The target is YceD, a large ribosomal RNA subunit accumulation protein from a Candidatus Anoxychlamydiales bacterium, and the sequence used here may be just one domain of it. The site spans two helical stretches and the nearby loops and strands, mixing hydrophobic and charged side chains.

Target: MENNLHIFIDRLKDNKEEIILDTLASKDLDIKNEKELIFRSPIELEAKAYRVSEELIINVNLKFRVSIPCKICNKLIEKDIEVKNLYIIESLENIKTFYDLKDEIKNLCFLQIPSYVECLDSCPSRQNIKNYFKEQKKENFPFSDLKE

Starting binder, a 75-residue minibinder: GLEEVKEMLLEYIESDFAEEFAEGRVSGMSDEELERLIDELEEIIDYDKDPLMVVLAKIFKNLVKLYLYKRRAMQ

Backbone model:
Amino acid sequence: MENNLHIFIDRLKDNKEEIILDTLASKDLDIKNEKELIFRSPIELEAKAYRVSEELIINVNLKFRVSIPCKICNKLIEKDIEVKNLYIIESLENIKTFYDLKDEIKNLCFLQIPSYVECLDSCPSRQNIKNYFKEQKKENFPFSDLKE
Amino acid sequence: GLEEVKEMLLEYIESDFAEEFAEGRVSGMSDEELERLIDELEEIIDYDKDPLMVVLAKIFKNLVKLYLYKRRAMQ
């Protein structure tokens, strides 16, 4: 059992800040690679936790790389994801001994991953498919009206 | 049905593969509805004789599978 993603609340007394620096394999976050999304690197995590009144505040920086299929041609595209200053805010009233970052880090990773990517600035196949569709419509439309 | 799915695929290419169109169609579906849509898309890929329809089904299937995967992973 690994507790390096646990923030122990009693360590935040007296305006203290806790810092978590970790390099997580995707499986450490219960992430399973699929054809549609492949984690190509570990997830670099920097989290700084402190309390303000009755709230736990966590500043998160993330860096990782994924492969995602082009939305047009389905070729895998590598995307470097680096996001700084994400915030998790939790009420301390529901936290006993520690806060477990695992699920929230997983959620933040998936939120930062684009769902719709296109290879190059515009996938060359996009126009080819549109041209084929346009020509097929012309053929079907005139021949449908004239049916033999 | 398969005919409704094919109509959707034609609308998708007519939208110029708009993200707003795809998001609007899938975001209201349950996990079970998305899986059924994936099955219907696979049926088009495997059996439809129109090469355009097969290409469009492949495109949309991967998009739906990614959407479903992300939604399940995020709880």
């Amino acid at each position: 059992m690994e507790n390096n993603l646990h923030i122990f609340i009693d360590r935040l007394k007296d305006n203290k800040e806790e810092i978590i620096l970790d390099t997580l394999a995707s499986k450490d976050l219960d992430i399973k690679n699929e054809k549609e999304l492949i984690f190509r690197s570990p997830i670099e995590l920097e989290a700084k936790a402190y309390r303000v009144s009755e709230e736990l505040i966590i500043n998160v920086n993330l860096k990782f790389r994924v492969s995602i299929p082009c939305k047009i041609c389905n070729k895998l595209i590598e995307k470097d994801i680096e996001v700084k200053n994400l915030y998790i805010i939790e009420s301390l009233e529901n936290i006993k001994t520690f806060y477990d970052l695992k699920d929230e880090i997983k959620n933040l990773c998936f939120l930062q991953i684009p769902s719709y990517v296109e290879c190059l600035d515009s996938c060359p196949s996009r126009q080819n498919i549109k041209n084929y569709f346009k020509e097929q419509k012309k053929e079907n439309f005139p021949f449908s009206d004239l049916k033999e | 049905g398969l005919e409704e799915v094919k109509e959707m695929l034609l609308e998708y290419i007519e939208s110029d593969f708009a993200e707003e169109f795809a998001e609007g169609r899938v975001s209201g579906m349950s996990d079970e509805e998305l899986e059924r849509l994936i099955d219907e898309l696979e049926e088009i890929i495997d059996y439809d004789k129109d090469p355009l329809m097969v290409v469009l089904a492949k495109i949309f299937k991967n998009l739906v599978k990614l959407y479903l995967y992300k939604r399940r992973a995020m709880q």

All structures and binding changes here are computed, and none is measured in the lab. Each mutant is built from and compared with the parent, the best design so far, which stays in place until a mutant beats it.

## Mutant 1: position 51

Binder P51, in helix 4, only grazes target Y132. Would a mutant with P to M at position 51 be preferred over the parent?

Prediction: No, neither binds better. Methionine also just brushes Y132, so this position probably contributes little.

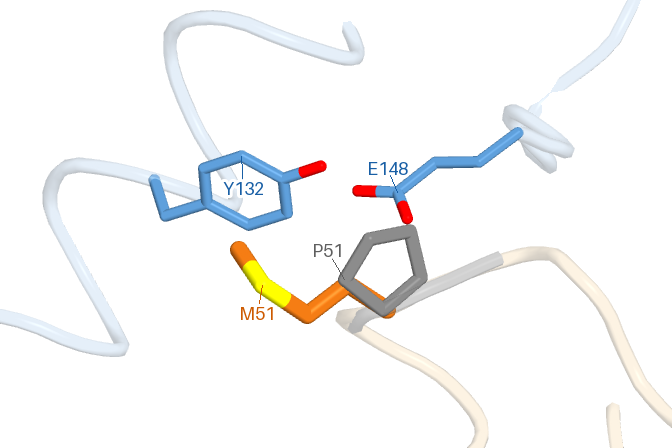
P to M at position 51 near target Y132 and E148, with the old side chain gray, the new one orange and target residues blue. Dashes in these pictures mark polar contacts in a single prediction; the text counts only contacts that most of the models share.

## Mutant 2: position 63

Binder L63, in helix 4, rests against target Y116. Does L to I at position 63 compromise recognition?

Prediction: No, recognition is essentially unaffected. Isoleucine keeps the contact, plausibly because it offers the ring a similar amount of hydrophobic surface.

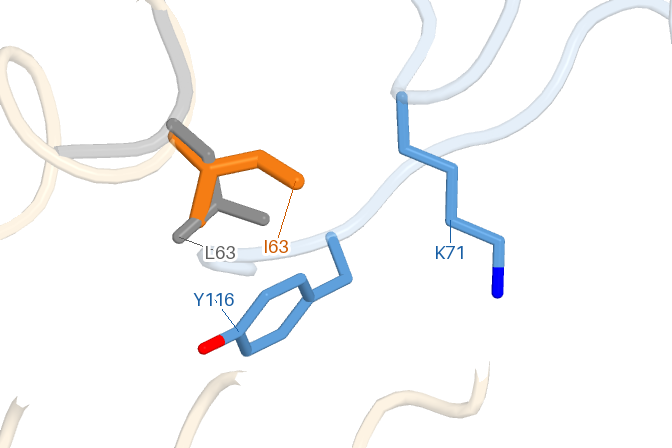
L to I at position 63, with target K71 and Y116.

## Mutant 3: positions 19, 52, 66 and 73

Binder E19 touches target Y116, and L52 meets target Y132, F133 and Q136. Binder L66 lies against target E36, L37 and S115, and A73 against target F110. If we introduce E to D at position 19, L to R at 52 and 66, and A to L at 73, does binding go down?

Prediction: Yes, it drops. Binder D19 adds a salt bridge to target K71, and R66 shifts to hydrogen-bond with the backbone of target P114 and S115. Binder R52 and L73 keep the old partners. Placing charged arginines where leucines packed may be costly, but no substitution is isolated.

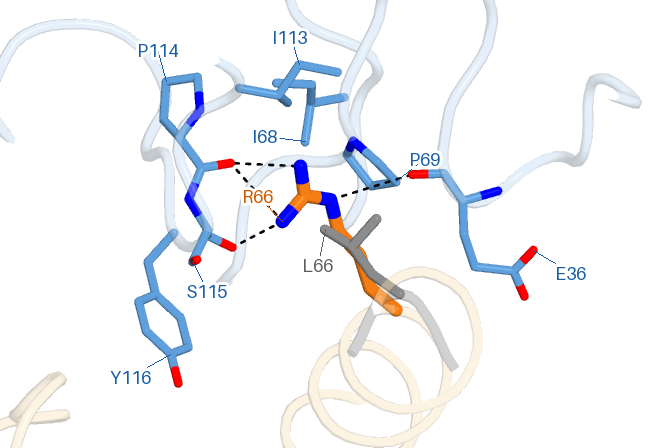
L to R at position 66, with target E36, I68, P69 and I113 to Y116.

## Mutant 4: position 69

Binder Y69, in helix 4, sits against target E34, L37 and F110 and hydrogen-bonds to the backbone of target K32. Consider Y to W at position 69. Does it raise, lower or preserve binding?

Prediction: It lowers it sharply. Tryptophan keeps the packing partners but loses the hydrogen bond. The spot probably suits tyrosine's smaller ring and its hydroxyl.

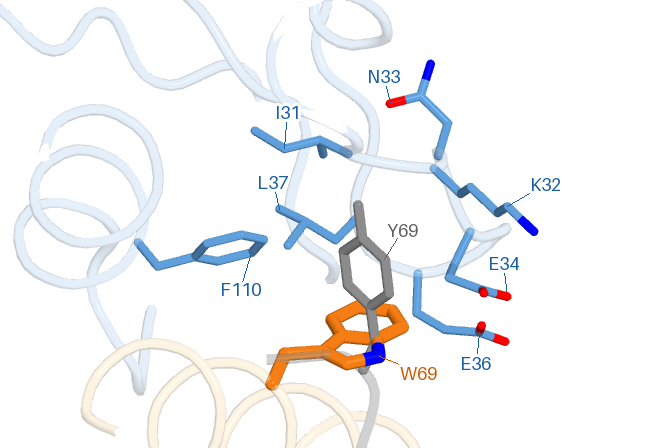
Y to W at position 69, with target I31 to E34, E36, L37 and F110.

## Mutant 5: position 14

Binder E14, in helix 1, touches target F133 and forms a salt bridge with target K137. What would you expect from E to L at position 14?

Prediction: Expect roughly unchanged binding. Leucine still meets F133, and the lost salt bridge seems dispensable.

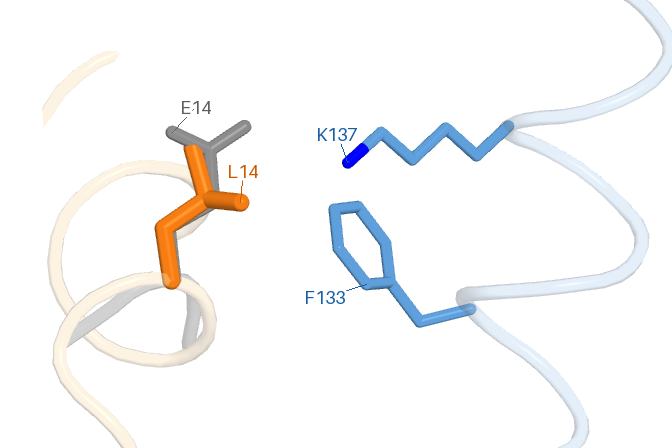
E to L at position 14, with target F133 and K137.

## Mutant 6: position 50

Binder D50, in a loop, hydrogen-bonds to target Q136. Would D to N at position 50 be preferred over the parent?

Prediction: No, the two bind about equally. Asparagine keeps the hydrogen bond, suggesting that the charge is unnecessary.

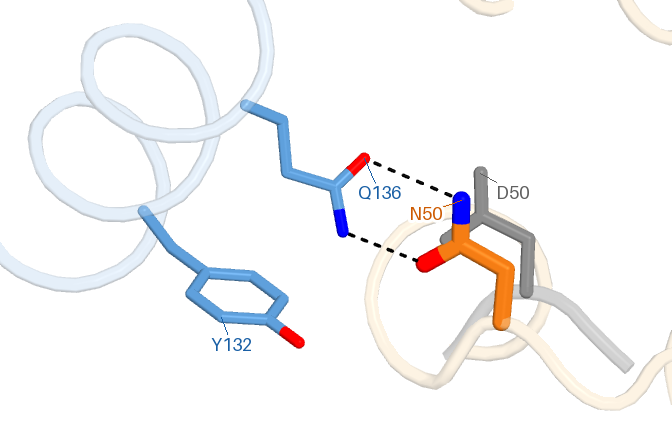
D to N at position 50, with target Y132 and Q136.

## Mutant 7: position 10

Binder L10, in helix 1, leans on target F133. Does L to P at position 10 compromise recognition?

Prediction: Yes, severely, and the binder has no reliable placement. Proline lacks the backbone NH that a helix needs, so it likely disrupts helix 1.

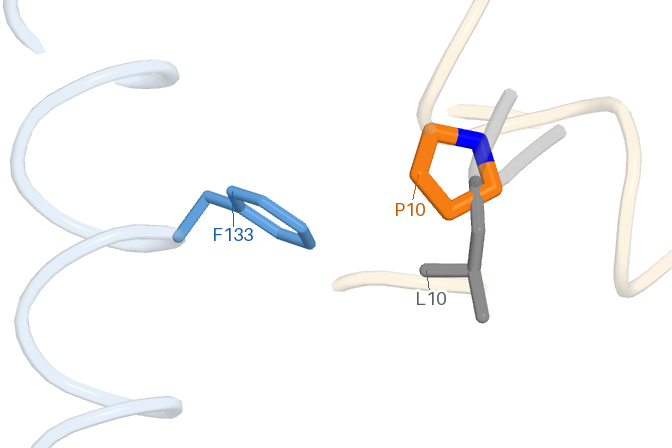
L to P at position 10, with target F133.

## Mutant 8: position 19

Binder E19, in helix 2, lies against target Y116. If we introduce E to Q at position 19, does binding go down?

Prediction: No, it holds steady. The similarly shaped glutamine still touches Y116, so that contact apparently needs no charge.

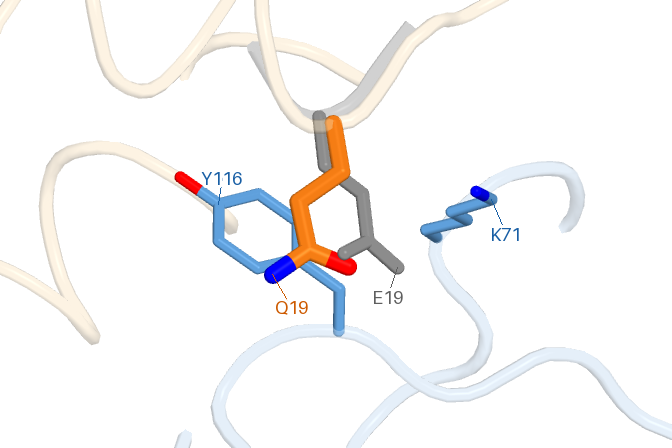
E to Q at position 19, with target K71 and Y116.

## Mutant 9: positions 13, 55, 73 and 74

Binder I13 nestles against target I129, K130 and F133, and V55 also meets target I129. Binder A73 and M74 touch target F110, with M74 reaching target L111 too. Consider I to A at position 13, V to F at 55, A to K at 73 and M to Q at 74. Do they raise, lower or preserve binding?

Prediction: They lower it greatly, leaving no dependable model of the complex. Two hydrophobic patches change at once, and either could be responsible.

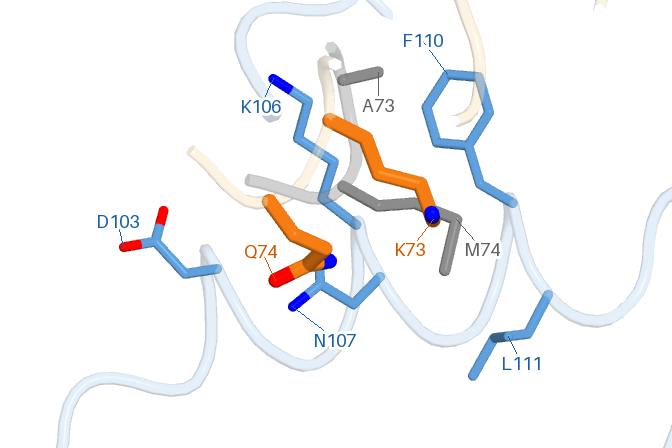
A to K at position 73 and M to Q at 74, overlaid on the parent's pose, with target D103, K106, N107, F110 and L111.

## Mutant 10: positions 13, 55, 63 and 73

Binder I13 and V55 share target I129, while L63 meets target Y116 and A73 meets target F110. What would you expect from I to P at position 13, V to I at 55, L to I at 63 and A to G at 73?

Prediction: Expect much weaker binding, with no clear pose. Proline in helix 1 is the likeliest cause, though untested alone here. Isoleucine at 63 is tolerated by itself.

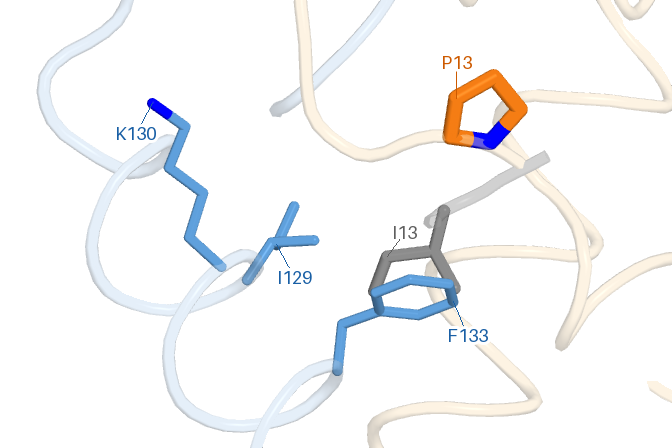
I to P at position 13, with target I129, K130 and F133.

## Mutant 11: positions 51, 55, 63 and 74

Along binder helix 4, P51 grazes target Y132, V55 meets target I129, L63 meets target Y116, and M74 covers target F110 and L111. Would a mutant with P to E at position 51, V to P at 55, L to Y at 63 and M to Q at 74 be preferred?

Prediction: No, the parent binds far better, and the mutant's placement is uncertain. Proline could kink helix 4, and glutamine is a polar partner for a hydrophobic patch.

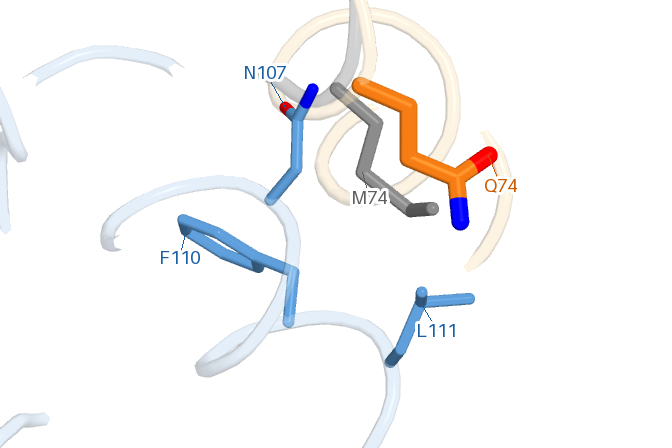
M to Q at position 74, overlaid on the parent's pose, with target N107, F110 and L111.

## Mutant 12: positions 19, 51, 66 and 73

Binder E19 touches target Y116, P51 grazes target Y132, L66 meets target E36, L37 and S115, and A73 meets target F110. Does combining E to D at position 19, P to M at 51, L to I at 66 and A to G at 73 compromise recognition?

Prediction: No, recognition improves, and this mutant becomes the parent. Binder D19 keeps target Y116 and adds a salt bridge to target K71, while I66 settles against target E36 and P69. Binder M51 makes no lasting contact, and G73 only skims the target. Elsewhere, binder K70 gains packing against target I113, and M74 against target N107.

No single substitution can take the credit. The same salt bridge appears in the weaker mutant 3, and methionine at 51 is neutral alone.

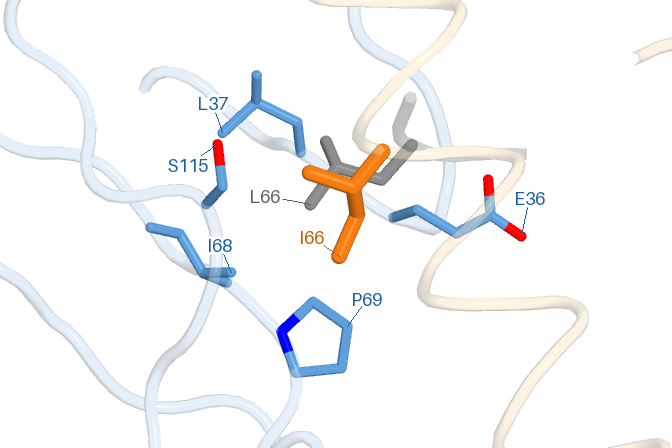
L to I at position 66, with target E36, L37, I68, P69 and S115.

## Mutant 13: position 26

Binder V26, in helix 2, has no consistent target contact. If we introduce V to L at position 26, does binding go down?

Prediction: No, it stays about level. Leucine also remains off the interface, which probably explains the indifference.

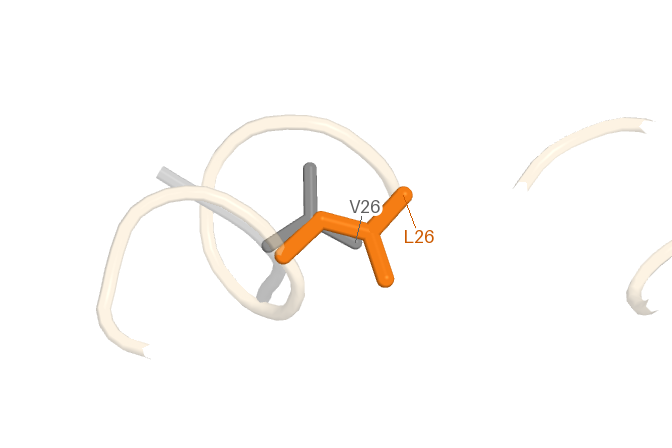
V to L at position 26, with no target residue close enough to draw.

## Mutant 14: positions 16, 58, 70 and 74

Binder D16 forms salt bridges with target R126 and K130, and K58 grazes target N74. Binder K70 lies against target F110 and I113, hydrogen-bonding to the I113 backbone and to S115. Binder M74 covers target N107, F110 and L111. Consider D to M at position 16, K to M at 58, K to R at 70 and M to V at 74. Do they raise, lower or preserve binding?

Prediction: They lower it steeply, and no trustworthy pose emerges. Methionine cannot make aspartate's salt bridges, though the changes around target F110 may matter as much.

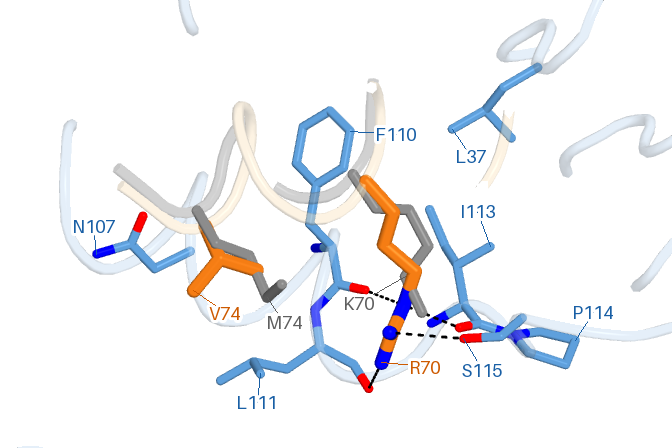
K to R at position 70 and M to V at 74, with target L37, N107, F110, L111 and I113 to S115.

## Mutant 15: position 73

Binder G73, in helix 4, skims target K106, N107 and F110. What would you expect from G to R at position 73?

Prediction: Expect weaker binding, probably. Arginine forms a salt bridge with target E34 and packs against F110, so the contacts do not explain the decline. Its bulk, or its charge near K106, may be unwelcome.

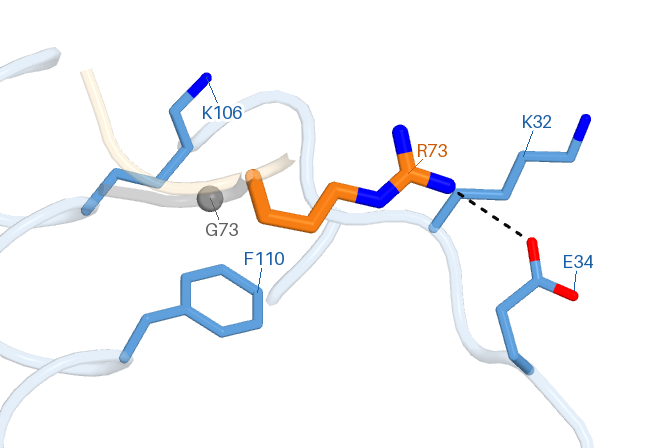
G to R at position 73, with target K32, E34, K106 and F110.

## Mutant 16: positions 52, 55, 66 and 74

Binder L52 meets target Y132, F133 and Q136, and V55 meets target I129. Binder I66 touches target E36 and P69, and M74 covers target N107, F110 and L111. Would a mutant with L to I at position 52, V to A at 55, I to M at 66 and M to E at 74 be preferred?

Prediction: No, the parent binds much better, and the mutant finds no convincing pose. Trimming position 55 and putting a charge against target F110 and L111 are both plausible causes.

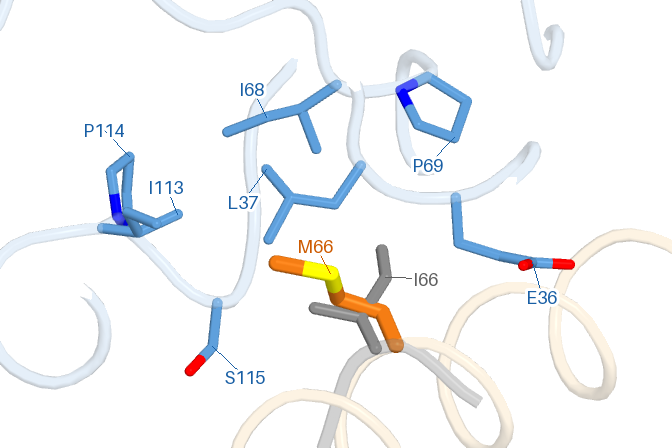
I to M at position 66, with target E36, L37, I68, P69 and I113 to S115.

## Mutant 17: positions 10, 22, 52 and 62

In this parent, binder L10 only brushes target F133, and A22 only brushes target Y116. Binder L52 meets target Y132, F133 and Q136, and N62 hydrogen-bonds to target N74. Does combining L to V at position 10, A to L at 22, L to V at 52 and N to L at 62 compromise recognition?

Prediction: Yes, badly. All four new side chains pack against the target, but binder L62 cannot hydrogen-bond to target N74, and binder D50 loses its bond to target Q136. Binder K65 also ends up near the like-charged target K35. These polar costs may outweigh the added packing.

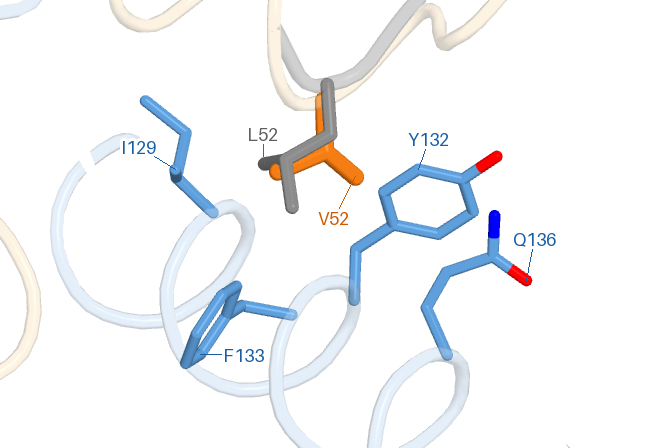
L to V at position 52, with target I129, Y132, F133 and Q136.

## Mutant 18: positions 17, 63, 65 and 74

Binder F17, in a loop, lies against target I72 and R126, its backbone bonded to target K71. Binder L63 meets target Y116, K65 pairs with target E36, and M74 covers target N107, F110 and L111. If we introduce F to M at position 17, L to K at 63, K to R at 65 and M to L at 74, does binding go down?

Prediction: Yes, it plunges, and the binder's position becomes uncertain. Losing the ring at 17 or placing a charge at 63 could be responsible.

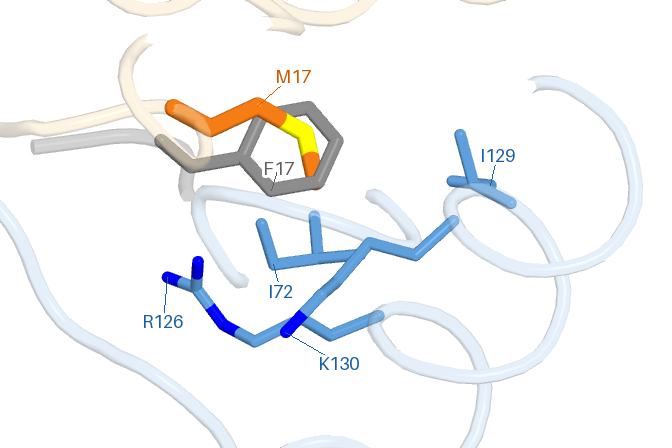
F to M at position 17, with target I72, R126, I129 and K130.

## Mutant 19: position 24

Binder G24, in helix 2, has no consistent target contact. Consider G to A at position 24. Does it raise, lower or preserve binding?

Prediction: It raises it, and this mutant becomes the parent. Alanine makes no lasting target contact either, so the effect is probably indirect. It favors helices more than glycine does and may steady helix 2, which faces target Y116.

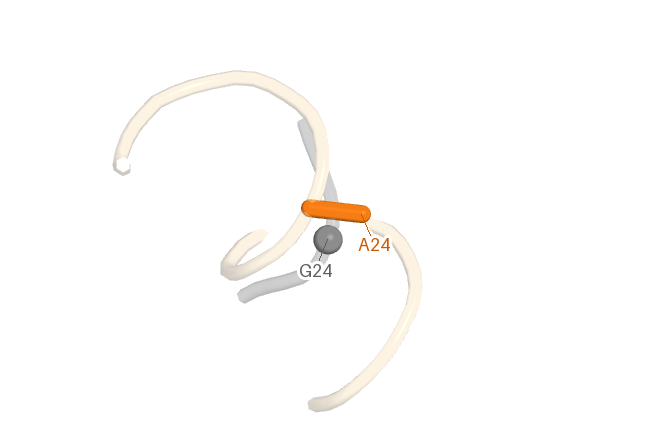
G to A at position 24, with no target residue close enough to draw.

## What the target wants

The best design is mutant 19, which carries D19, A24, M51, I66 and G73. Its modelled interface is confident, and it is predicted to bind far better than the start.

Final binder: GLEEVKEMLLEYIESDFADEFAEARVSGMSDEELERLIDELEEIIDYDKDMLMVVLAKIFKNLVKIYLYKRRGMQ

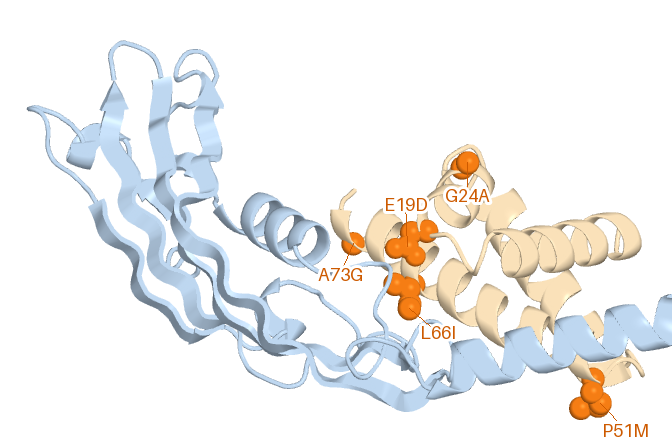
The final complex, with the target pale blue, the binder pale orange and side chains that differ from the start as orange spheres.

The predictions favor hydrophobic side chains along the interface. Binder I13, L52 and V55 cover the patch around target I129, Y132 and F133, while F17 and I59 meet target I72. Leucine or isoleucine at 63 suits target Y116, binder I66 fits target I68 and P69, and binder M74 covers target F110 and L111. Every mutant that changes 55 or 74 fares far worse, though always with other substitutions present.

The favored design also has well-matched polar partners. Binder D16 pairs with target R126 and K130, D19 with target K71, and K65 with target E36. Binder N62 hydrogen-bonds to target N74, and K70 to target S115 and the I113 backbone. Position 69 prefers tyrosine, which now hydrogen-bonds to target E36, while positions 14, 26, 50 and 51 tolerate the single substitutions tried.

The predictions argue against prolines within the contact helices, tryptophan at 69, arginine at 73 and, less certainly, charges in place of hydrophobic contacts. They also favor attention to the binder's own helices, as with alanine over glycine at position 24.